# Substitutions in an antibody Fv against succinate dehydrogenase assembly factor 2

Target, succinate dehydrogenase assembly factor 2 from Methylicorpusculum (possibly a single domain): MANISQLRWQCRRGTLELDLMLMRYLEACYECASPDEQAWFVELLTLQDNVLMPLLMGEQQAETENLRFIVEKIRSVPPSQSVSP

Starting Fv, numbered sequentially along each chain: VH: DVQLQESGPSLVKPSQTLSLTCSVTGDSVTNLAISWIRKFPGNRLEYMGFVDDEDFRGYNPSLKSRISITRDTSKNQYYLDLNSVTTEDTATYYCANQHYDYWGQGTLVTVSA VL: DIVLTQSPATLSVTPGNSVSLSCRASQSVLLLLHWYQQKSHESPRLLIKYASQRMSGIPSRFSGSGSGTDFTLSINSVETEDFGMYFCQQIWGDPETFGGGTKLEIK

This is the structural model for those sequences.
């Protein structure tokens, strides 16, 4: 099983949009995903930001089917709701 | 840029607690996670554990009963406590950030009666 | 724990020649493998992250390749400043682990 703390650190890119999308997927989907999907997410996180940002913003399509799958899964996660006081 | 620096005693007696501080300075130091790594005589490196900016913590299972990693956000300091040390804990201790692109200079701690 | 076996333990080379350093993992670590250089009395210096991504400021003569269990750090045309220890690290498993190192020395 991947080190979840390392994954959280890899999701933190210093760009608001990347951080929100990656962390949202990690928190909502990662632990329930299949081992293959987990490996694809981990591999996506190794990409540099100048490659990753266009993929997650929908400006480019990933070169492999595996990366296309995980990119679309990440883009499909709804924003989490917070309870207001 | 970010700078990390370890500090603490260079000599600790067996059965005591080894306590070290990692001080973080520099430009973009917010939201750092810090890991502790040690290098034994003979060039063997061992990951010890981490604490992040949300206070999640993780420890190497081989050390879990003896180790504590904490932080003080007001001081940008991160702490390592290793209890009940023996001579086998003699090593150079490093702190590093979560991406491993910044390391402290290392501090040699000798455990000797 | 995932064991990283680095070979050879010592590599003697004449400056100007090229070398390859091996890191083999006891189980797949995907691409989550880093390479470090450490010279005497210095902290580790991250050279290559994620198997193949050279860090900023690292000369282009350094390159990394591999995935899964077999990884290679290549140094083309070794320079005298390159001598020292080289370590691999995996960050896939818990705990993270390091290889035993390869010493690169002048022939």
């Amino acid at each position: 099983m991947a080190n979840i703390s390392q994954l959280r650190w890899q999701c933190r890119r210093g760009t608001l949009e990347l951080d929100l999308m990656l962390m949202r997927y990690l928190e909502a989907c990662y632990e329930c995903a299949s081992p293959d999907e987990q490996a694809w997410f981990v591999e996506l996180l190794t990409l540099q930001d100048n490659v990753l940002m266009p993929l997650l913003m929908g400006e480019q399509q990933a070169e492999t089917e595996n990366l296309r799958f995980i990119v679309e899964k990440i883009r499909s996660v709804p924003p989490s709701q917070s309870v207001s006081p | 840029d970010v700078q990390l620096q370890e500090s603490g005693p260079s000599l600790v007696k067996p059965s005591q607690t080894l306590s070290l501080t990692c001080s973080v300075t520099g430009d973009s130091v917010t939201n750092l996670a810090i890991s502790w790594i040690r290098k034994f005589p003979g060039n063997r490196l061992e990951y010890m554990g981490f604490v992040d900016d949300e206070d999640f913590r993780g420890y190497n299972p081989s050390l879990k009963s003896r180790i504590s990693i904490t932080r003080d956000t007001s001081k940008n300091q991160y702490y390592l406590d290793l209890n009940s040390v023996t001579t086998e804990d003699t090593a150079t201790y490093y702190c590093a950030n979560q991406h491993y692109d910044y390391w402290g200079q290392g501090t040699l701690v000798t455990v000797s009666a | 724990d995932i064991v990283l076996t680095q070979s050879p333990a010592t590599l003697s080379v004449t400056p100007g020649n090229s070398v390859s350093l091996s890191c083999r993992a006891s189980q797949s670590v995907l691409l989550l493998l880093h390479w470090y250089q450490q010279k005497s009395h210095e902290s580790p210096r991250l050279l290559i992250k994620y198997a193949s991504q050279r860090m900023s400021g690292i000369p282009s003569r350094f390159s990394g390749s591999g995935s899964g269990t077999d990884f290679t750090l290549s140094i083309n045309s070794v320079e005298t400043e390159d001598f020292g220890m080289y370590f691999c690290q995996q960050i896939w498993g818990d705990p993270e682990t390091f290889g035993g190192g390869t010493k690169l020395e002048i022939k």

All structures and binding effects here are computed predictions, not measurements.

## Step 1: VH Phe56Glu

If VH Phe56Glu is tested, it should come out behind the parent, here the starting design. Phe56, in CDR-H2, only grazes target Arg8. Glutamate might seem a natural partner for arginine, but the variant has no reliable pose. Perhaps this already acidic loop accommodates a ring better than another negative charge.

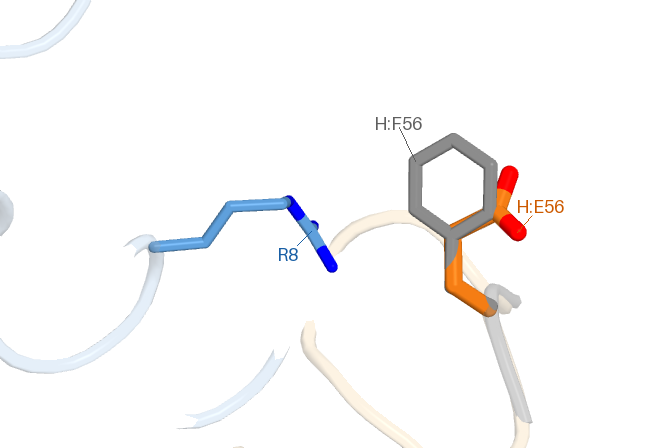
VH Phe56Glu overlaid on the parent's pose near target Arg8, with the old side chain gray, the new one orange and target residues blue. Each close-up shows one of several predicted models, with close polar atoms joined by dashes; the text follows the consensus of the predictions, so the two can differ.

## Step 2: VH Asp52Gly

With VH Asp52Gly, the binder is predicted to grip the target less well. Asp52, also in CDR-H2, forms a salt bridge with target Arg8. Glycine removes the charge and adds backbone flexibility, either of which could explain why the complex can no longer be placed with confidence.

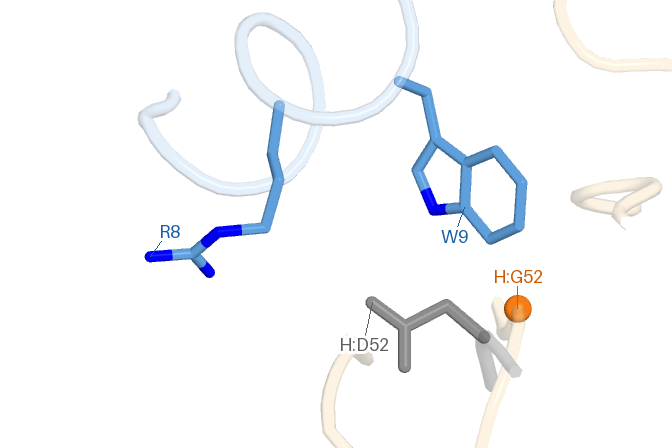
VH Asp52Gly beside target Arg8 and Trp9.

## Step 3: VH Asp52Trp and VH His99Trp

Carrying VH Asp52Trp and VH His99Trp, the Fv is probably a weaker binder than the parent. One tryptophan replaces the acid paired with target Arg8, and the other replaces a CDR-H3 histidine that brushes target Trp9. No dependable pose emerges. Lost charge and added bulk are both plausible causes.

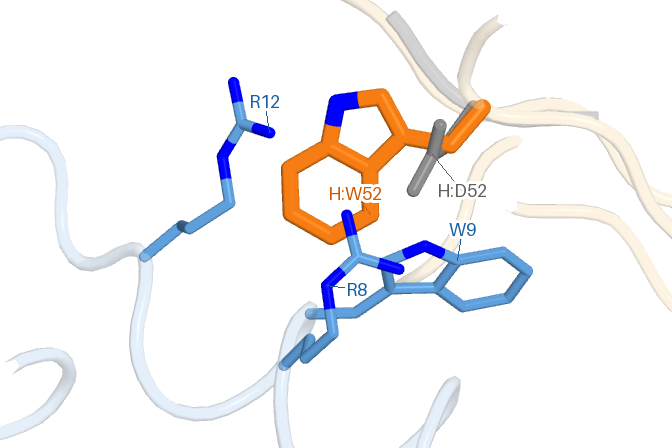
VH Asp52Trp overlaid on the parent's pose, with target Arg8, Trp9 and Arg12.

## Step 4: VH Asp52Asn

Consider VH Asp52Asn, which is expected to worsen binding. Asparagine keeps aspartate's approximate shape and can hydrogen-bond, but cannot form the salt bridge to target Arg8. The pose is again uncertain. That so conservative a substitution falls short suggests that the charge itself matters.

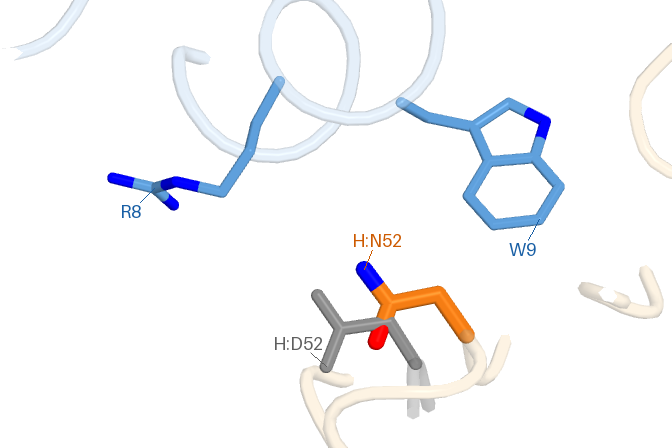
VH Asp52Asn near target Arg8 and Trp9.

## Step 5: VL Leu31Gln and VL Leu32Trp

Computed for VL Leu31Gln with VL Leu32Trp: weaker binding. In the parent's CDR-L1, Leu31 skims target Thr46 and Leu32 rests against target Val42. The variant's contacts are too uncertain to read. Tryptophan may crowd the target helix, or glutamine may be too polar, but the effects cannot be separated.

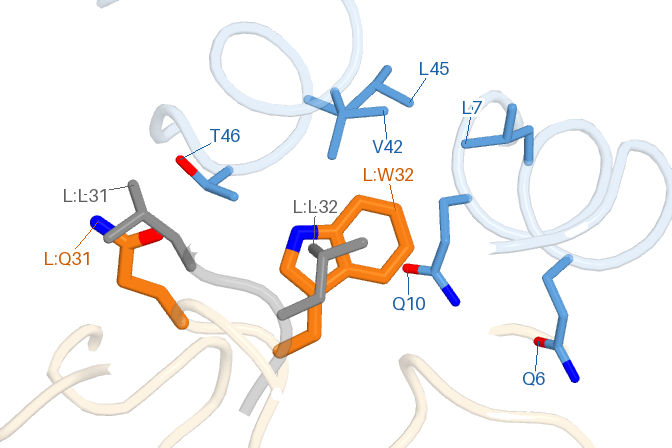
VL Leu31Gln and Leu32Trp with target Gln6, Leu7, Gln10, Val42, Leu45 and Thr46.

## Step 6: VL Leu30Pro

For binding to the target, VL Leu30Pro is predicted to be beneficial. Leu30 lies against target Ala39 and Val42, whereas proline touches them only lightly. VL Trp92 also loses contact with target Ala2. However, VL Leu31 now meets target Glu43, and backbone hydrogen bonds appear from VH Gln98 to target Gln6 and from VL Ile91 to target Asn3.

Proline restricts the backbone, so it may hold CDR-L1 in a shape that seats the whole Fv better. This variant becomes the parent.

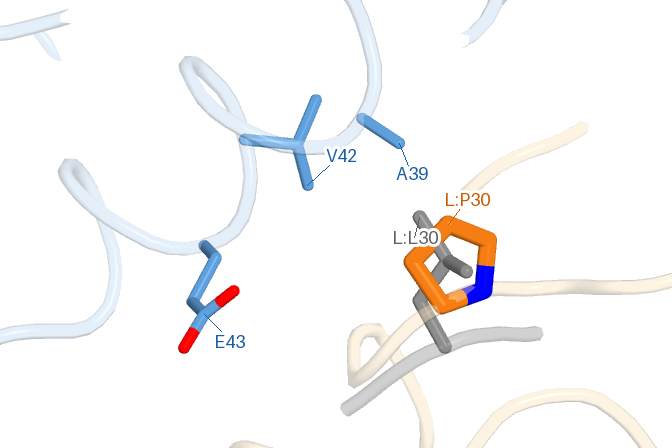
VL Leu30Pro facing target Ala39, Val42 and Glu43.

## Step 7: VH Glu54Tyr and VL Pro30Ala

If VH Glu54Tyr and VL Pro30Ala are tested together, they should come out far behind the parent. Glu54, in CDR-H2, forms a salt bridge with target Arg12 in the current parent, while Pro30 lightly touches target Ala39 and Val42. The pair removes both a charge and a backbone constraint, leaving no credible pose.

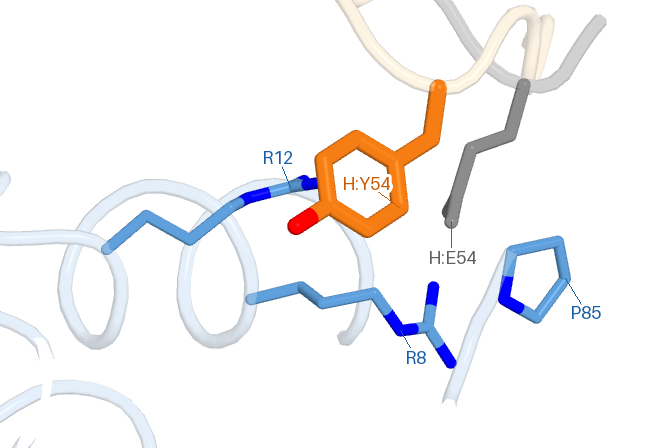
VH Glu54Tyr with target Arg8, Arg12 and Pro85.

## Step 8: VH Gln98Arg

With VH Gln98Arg, the modelled grip on the target is worse. Arginine keeps this CDR-H3 position against target Trp9 but loses the backbone hydrogen bond to target Gln6. VH Phe50 leaves Trp9, and VL Ile91 and Asp94 lose backbone bonds to target Asn3 and Met1.

New packing of VH Glu54 against target Arg12 and VL Trp92 against target Ala2 apparently cannot compensate. The longer, charged side chain may shift how the Fv sits.

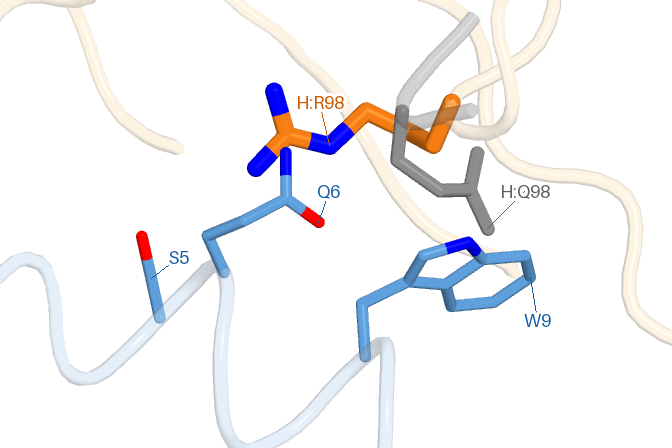
VH Gln98Arg beside target Ser5, Gln6 and Trp9.

## Step 9: VH Glu54Tyr

Carrying VH Glu54Tyr alone, the Fv is probably a much weaker binder than the parent. Neutral tyrosine cannot reproduce the salt bridge to target Arg12, and no convincing pose remains. This substitution is enough to account for the large drop in step 7, so that step says little about VL Pro30Ala.

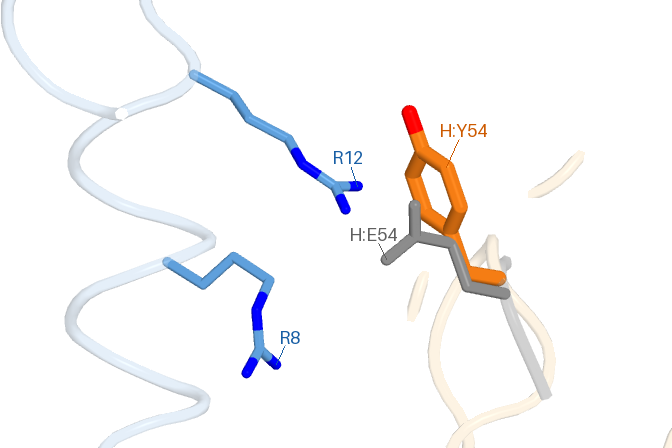
VH Glu54Tyr overlaid on the parent's pose near target Arg8 and Arg12.

## Step 10: VH Glu54Tyr and VH Gln98Arg

Consider VH Glu54Tyr with VH Gln98Arg, a pair predicted to worsen binding greatly. It replaces both the acid facing target Arg12 and the glutamine contacting target Gln6 and Trp9, and the binding mode is unresolved. Each is unfavorable alone, and together they make VH more positive opposite a basic patch.

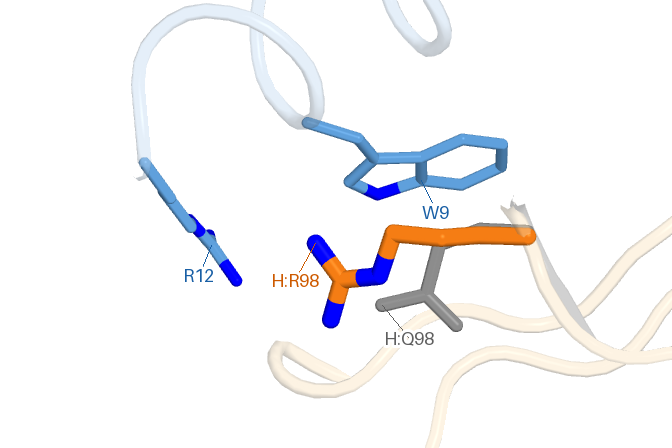
VH Gln98Arg overlaid on the parent's pose, with target Trp9 and Arg12.

## Step 11: VH Ala33Ser

Computed for VH Ala33Ser: much weaker binding. Ala33, in CDR-H1, sets its methyl group against target Trp9. Serine adds only a hydroxyl, yet the pose becomes unreliable. A likely explanation is that this snug, nonpolar spot offers the hydroxyl no partner to replace the water it must shed.

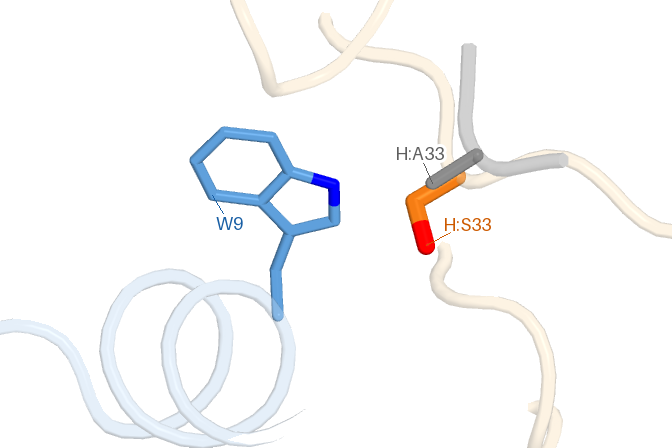
VH Ala33Ser against target Trp9.

## Step 12: VH Phe56Tyr and VL Leu32Thr

For binding, VH Phe56Tyr combined with VL Leu32Thr is computed to be beneficial. Tyrosine, like phenylalanine, only grazes target Arg8, and threonine touches target Val42 less than leucine does. The gains lie nearby: VL Tyr50 in CDR-L2 hydrogen-bonds to target Gln10, and VL Trp92 in CDR-L3 reaches target Gln38 and Ala39.

The smaller threonine may let its neighbors settle closer, although neither substitution is tested alone. Both pass into the new parent.

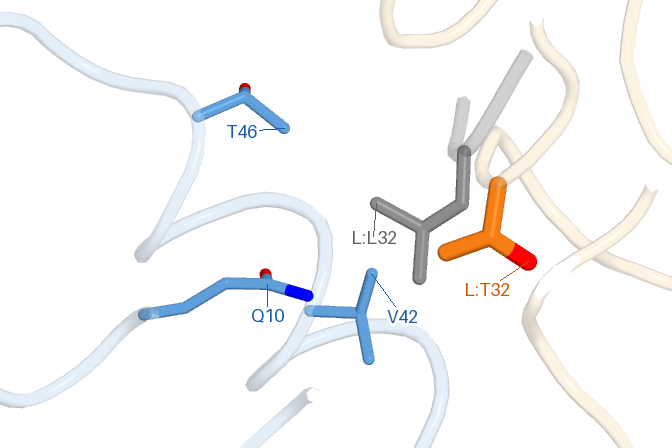
VL Leu32Thr with target Gln10, Val42 and Thr46.

## Step 13: VH Gln98Leu and VH His99Tyr

If VH Gln98Leu and VH His99Tyr are tested, they should trail the parent. Leucine keeps glutamine's contacts with target Gln6 and Trp9, and tyrosine meets Trp9 more fully than histidine. VH Glu54 gains a salt bridge to target Arg8, and VL Glu96 packs against Gln6.

However, VH Phe50 and Asp52 lose contact with Trp9, and VL Asp94 stops packing against target Met1. The new CDR-H3 packing may come at the expense of CDR-H2.

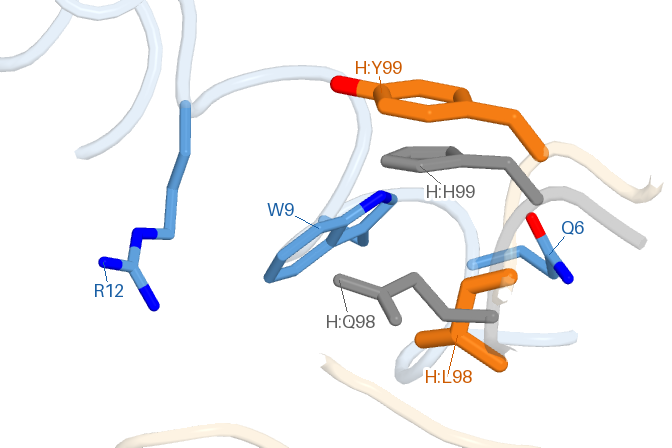
VH Gln98Leu and His99Tyr near target Gln6, Trp9 and Arg12.

## Step 14: VH Gln98His and VH His99Phe

With VH Gln98His and VH His99Phe, the binder is expected to hold the target less well. His98 preserves the contacts with target Gln6 and Trp9, while Phe99 lies against target Trp9 and Gln10. Target Arg8 gains salt bridges from VH Asp52 and Glu54, plus packing from VH Tyr56.

In exchange, Glu54 loses its bridge to target Arg12, and VL Leu31 leaves target Glu43. VH Phe50 also leaves Trp9, as in steps 8 and 13, which hints that this contact is worth protecting.

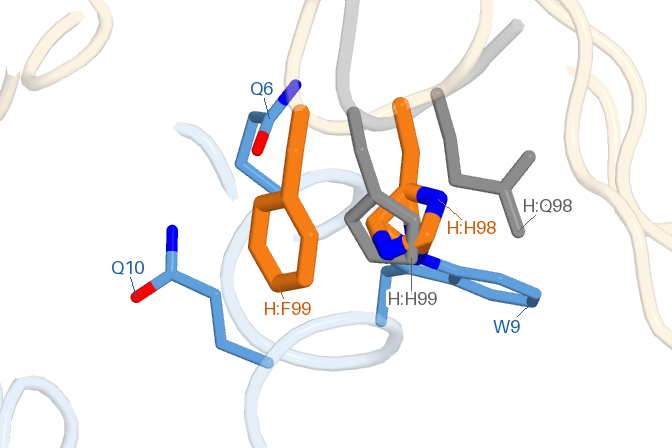
VH Gln98His and His99Phe near target Gln6, Trp9 and Gln10.

## Step 15: VL Ile91Val and VL Asp94Gln

Carrying VL Ile91Val and VL Asp94Gln, the Fv probably binds far more weakly than the parent. In CDR-L3, Ile91 bonds to target Asn3 through the backbone and rests on target Gln6, while Asp94 lies against target Met1 and pairs with its backbone. The variant yields no trustworthy pose. Either side chain could help shape the loop for those bonds.

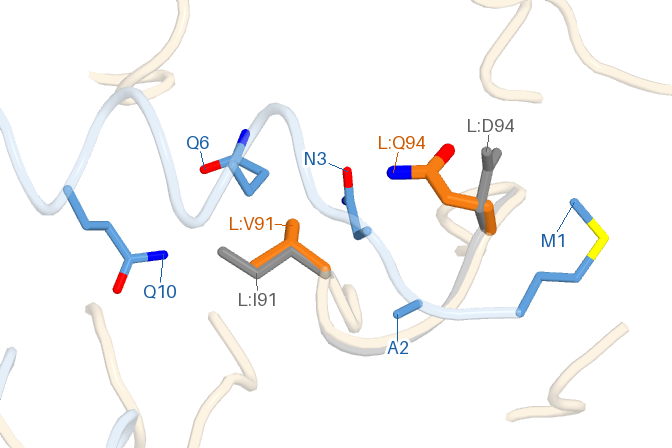
VL Ile91Val and Asp94Gln overlaid on the parent's pose, with target Met1, Ala2, Asn3, Gln6 and Gln10.

## Step 16: VL Leu31Ile and VL Gly93Ala

Consider VL Leu31Ile with VL Gly93Ala, a pair predicted to improve binding. Isoleucine keeps leucine's contact with target Glu43, and alanine, like glycine, only brushes target Met1 and Asn3. VL Asp94 loses its packing against Met1, but VH Asp52 regains the salt bridge to target Arg8, absent in this step's parent, and VH Tyr56 closes onto that arginine.

Both new residues restrict the backbone more and may steady their loops, though the local contacts do not explain the gain. Both are carried forward.

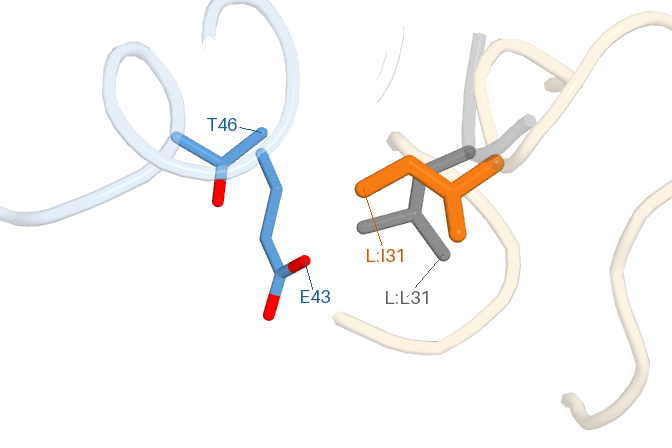
VL Leu31Ile beside target Glu43 and Thr46.

## Step 17: VH Asp52Lys

Computed for VH Asp52Lys: far weaker binding. Asp52 pairs with target Arg8 and lies against target Trp9. Lysine reverses the charge, and no secure pose is found. Repulsion from the arginine would explain why this drop is larger than those with neutral replacements in earlier parents.

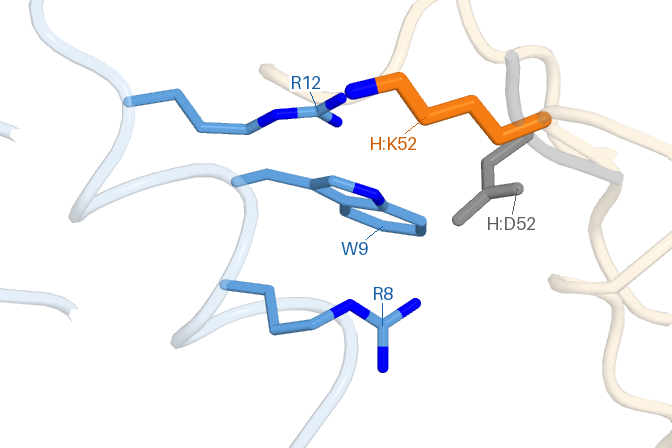
VH Asp52Lys overlaid on the parent's pose, with target Arg8, Trp9 and Arg12.

## The resulting design

The best design is the one from step 16, carrying VH Phe56Tyr and VL Leu30Pro, Leu31Ile, Leu32Thr and Gly93Ala. It is predicted to bind far better than the start, with moderate confidence in its interface.

Final sequence: VH: DVQLQESGPSLVKPSQTLSLTCSVTGDSVTNLAISWIRKFPGNRLEYMGFVDDEDYRGYNPSLKSRISITRDTSKNQYYLDLNSVTTEDTATYYCANQHYDYWGQGTLVTVSA VL: DIVLTQSPATLSVTPGNSVSLSCRASQSVPITLHWYQQKSHESPRLLIKYASQRMSGIPSRFSGSGSGTDFTLSINSVETEDFGMYFCQQIWADPETFGGGTKLEIK

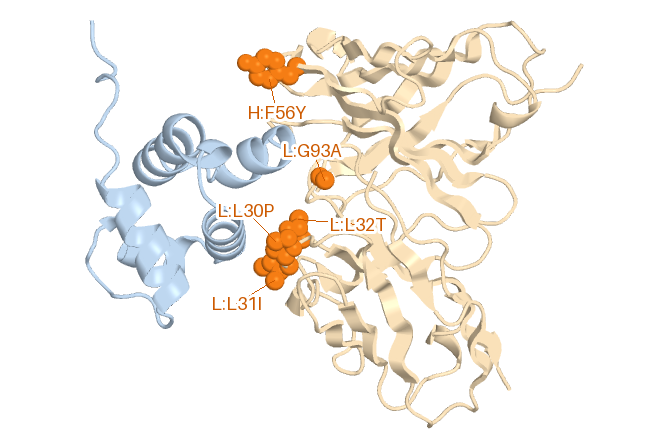
The final complex, with the target pale blue, the binder pale orange and side chains that differ from the start as orange spheres.

## What this target wants from a binder

The predictions favor an acidic CDR-H2, with VH Asp52 facing target Arg8 and VH Asp53 and Glu54 facing target Arg12. An aromatic ring at VH position 56 fares better than a further acid. Around target Trp9, they favor the small, nonpolar VH Ala33, the ring of VH Phe50 and the neutral VH Gln98.

In CDR-L3, the modelled interface relies on backbone bonds from VL Ile91, Trp92 and Asp94 to target Asn3 and Met1, with VL Glu96 hydrogen-bonding to target Asn3 and Gln6. The polar groups of VL Tyr50 and Gln53 engage target Gln10 and Thr46. Along the target helix bearing Ala39, Val42 and Glu43, the predictions favor a compact CDR-L1, with proline at VL position 30 and, less certainly, isoleucine at 31 and threonine at 32.

They disfavor removing or reversing the charge of VH Asp52, replacing VH Glu54 with tyrosine, adding a hydroxyl at VH position 33, and making CDR-H3 substitutions that cost VH Phe50 its contact with target Trp9.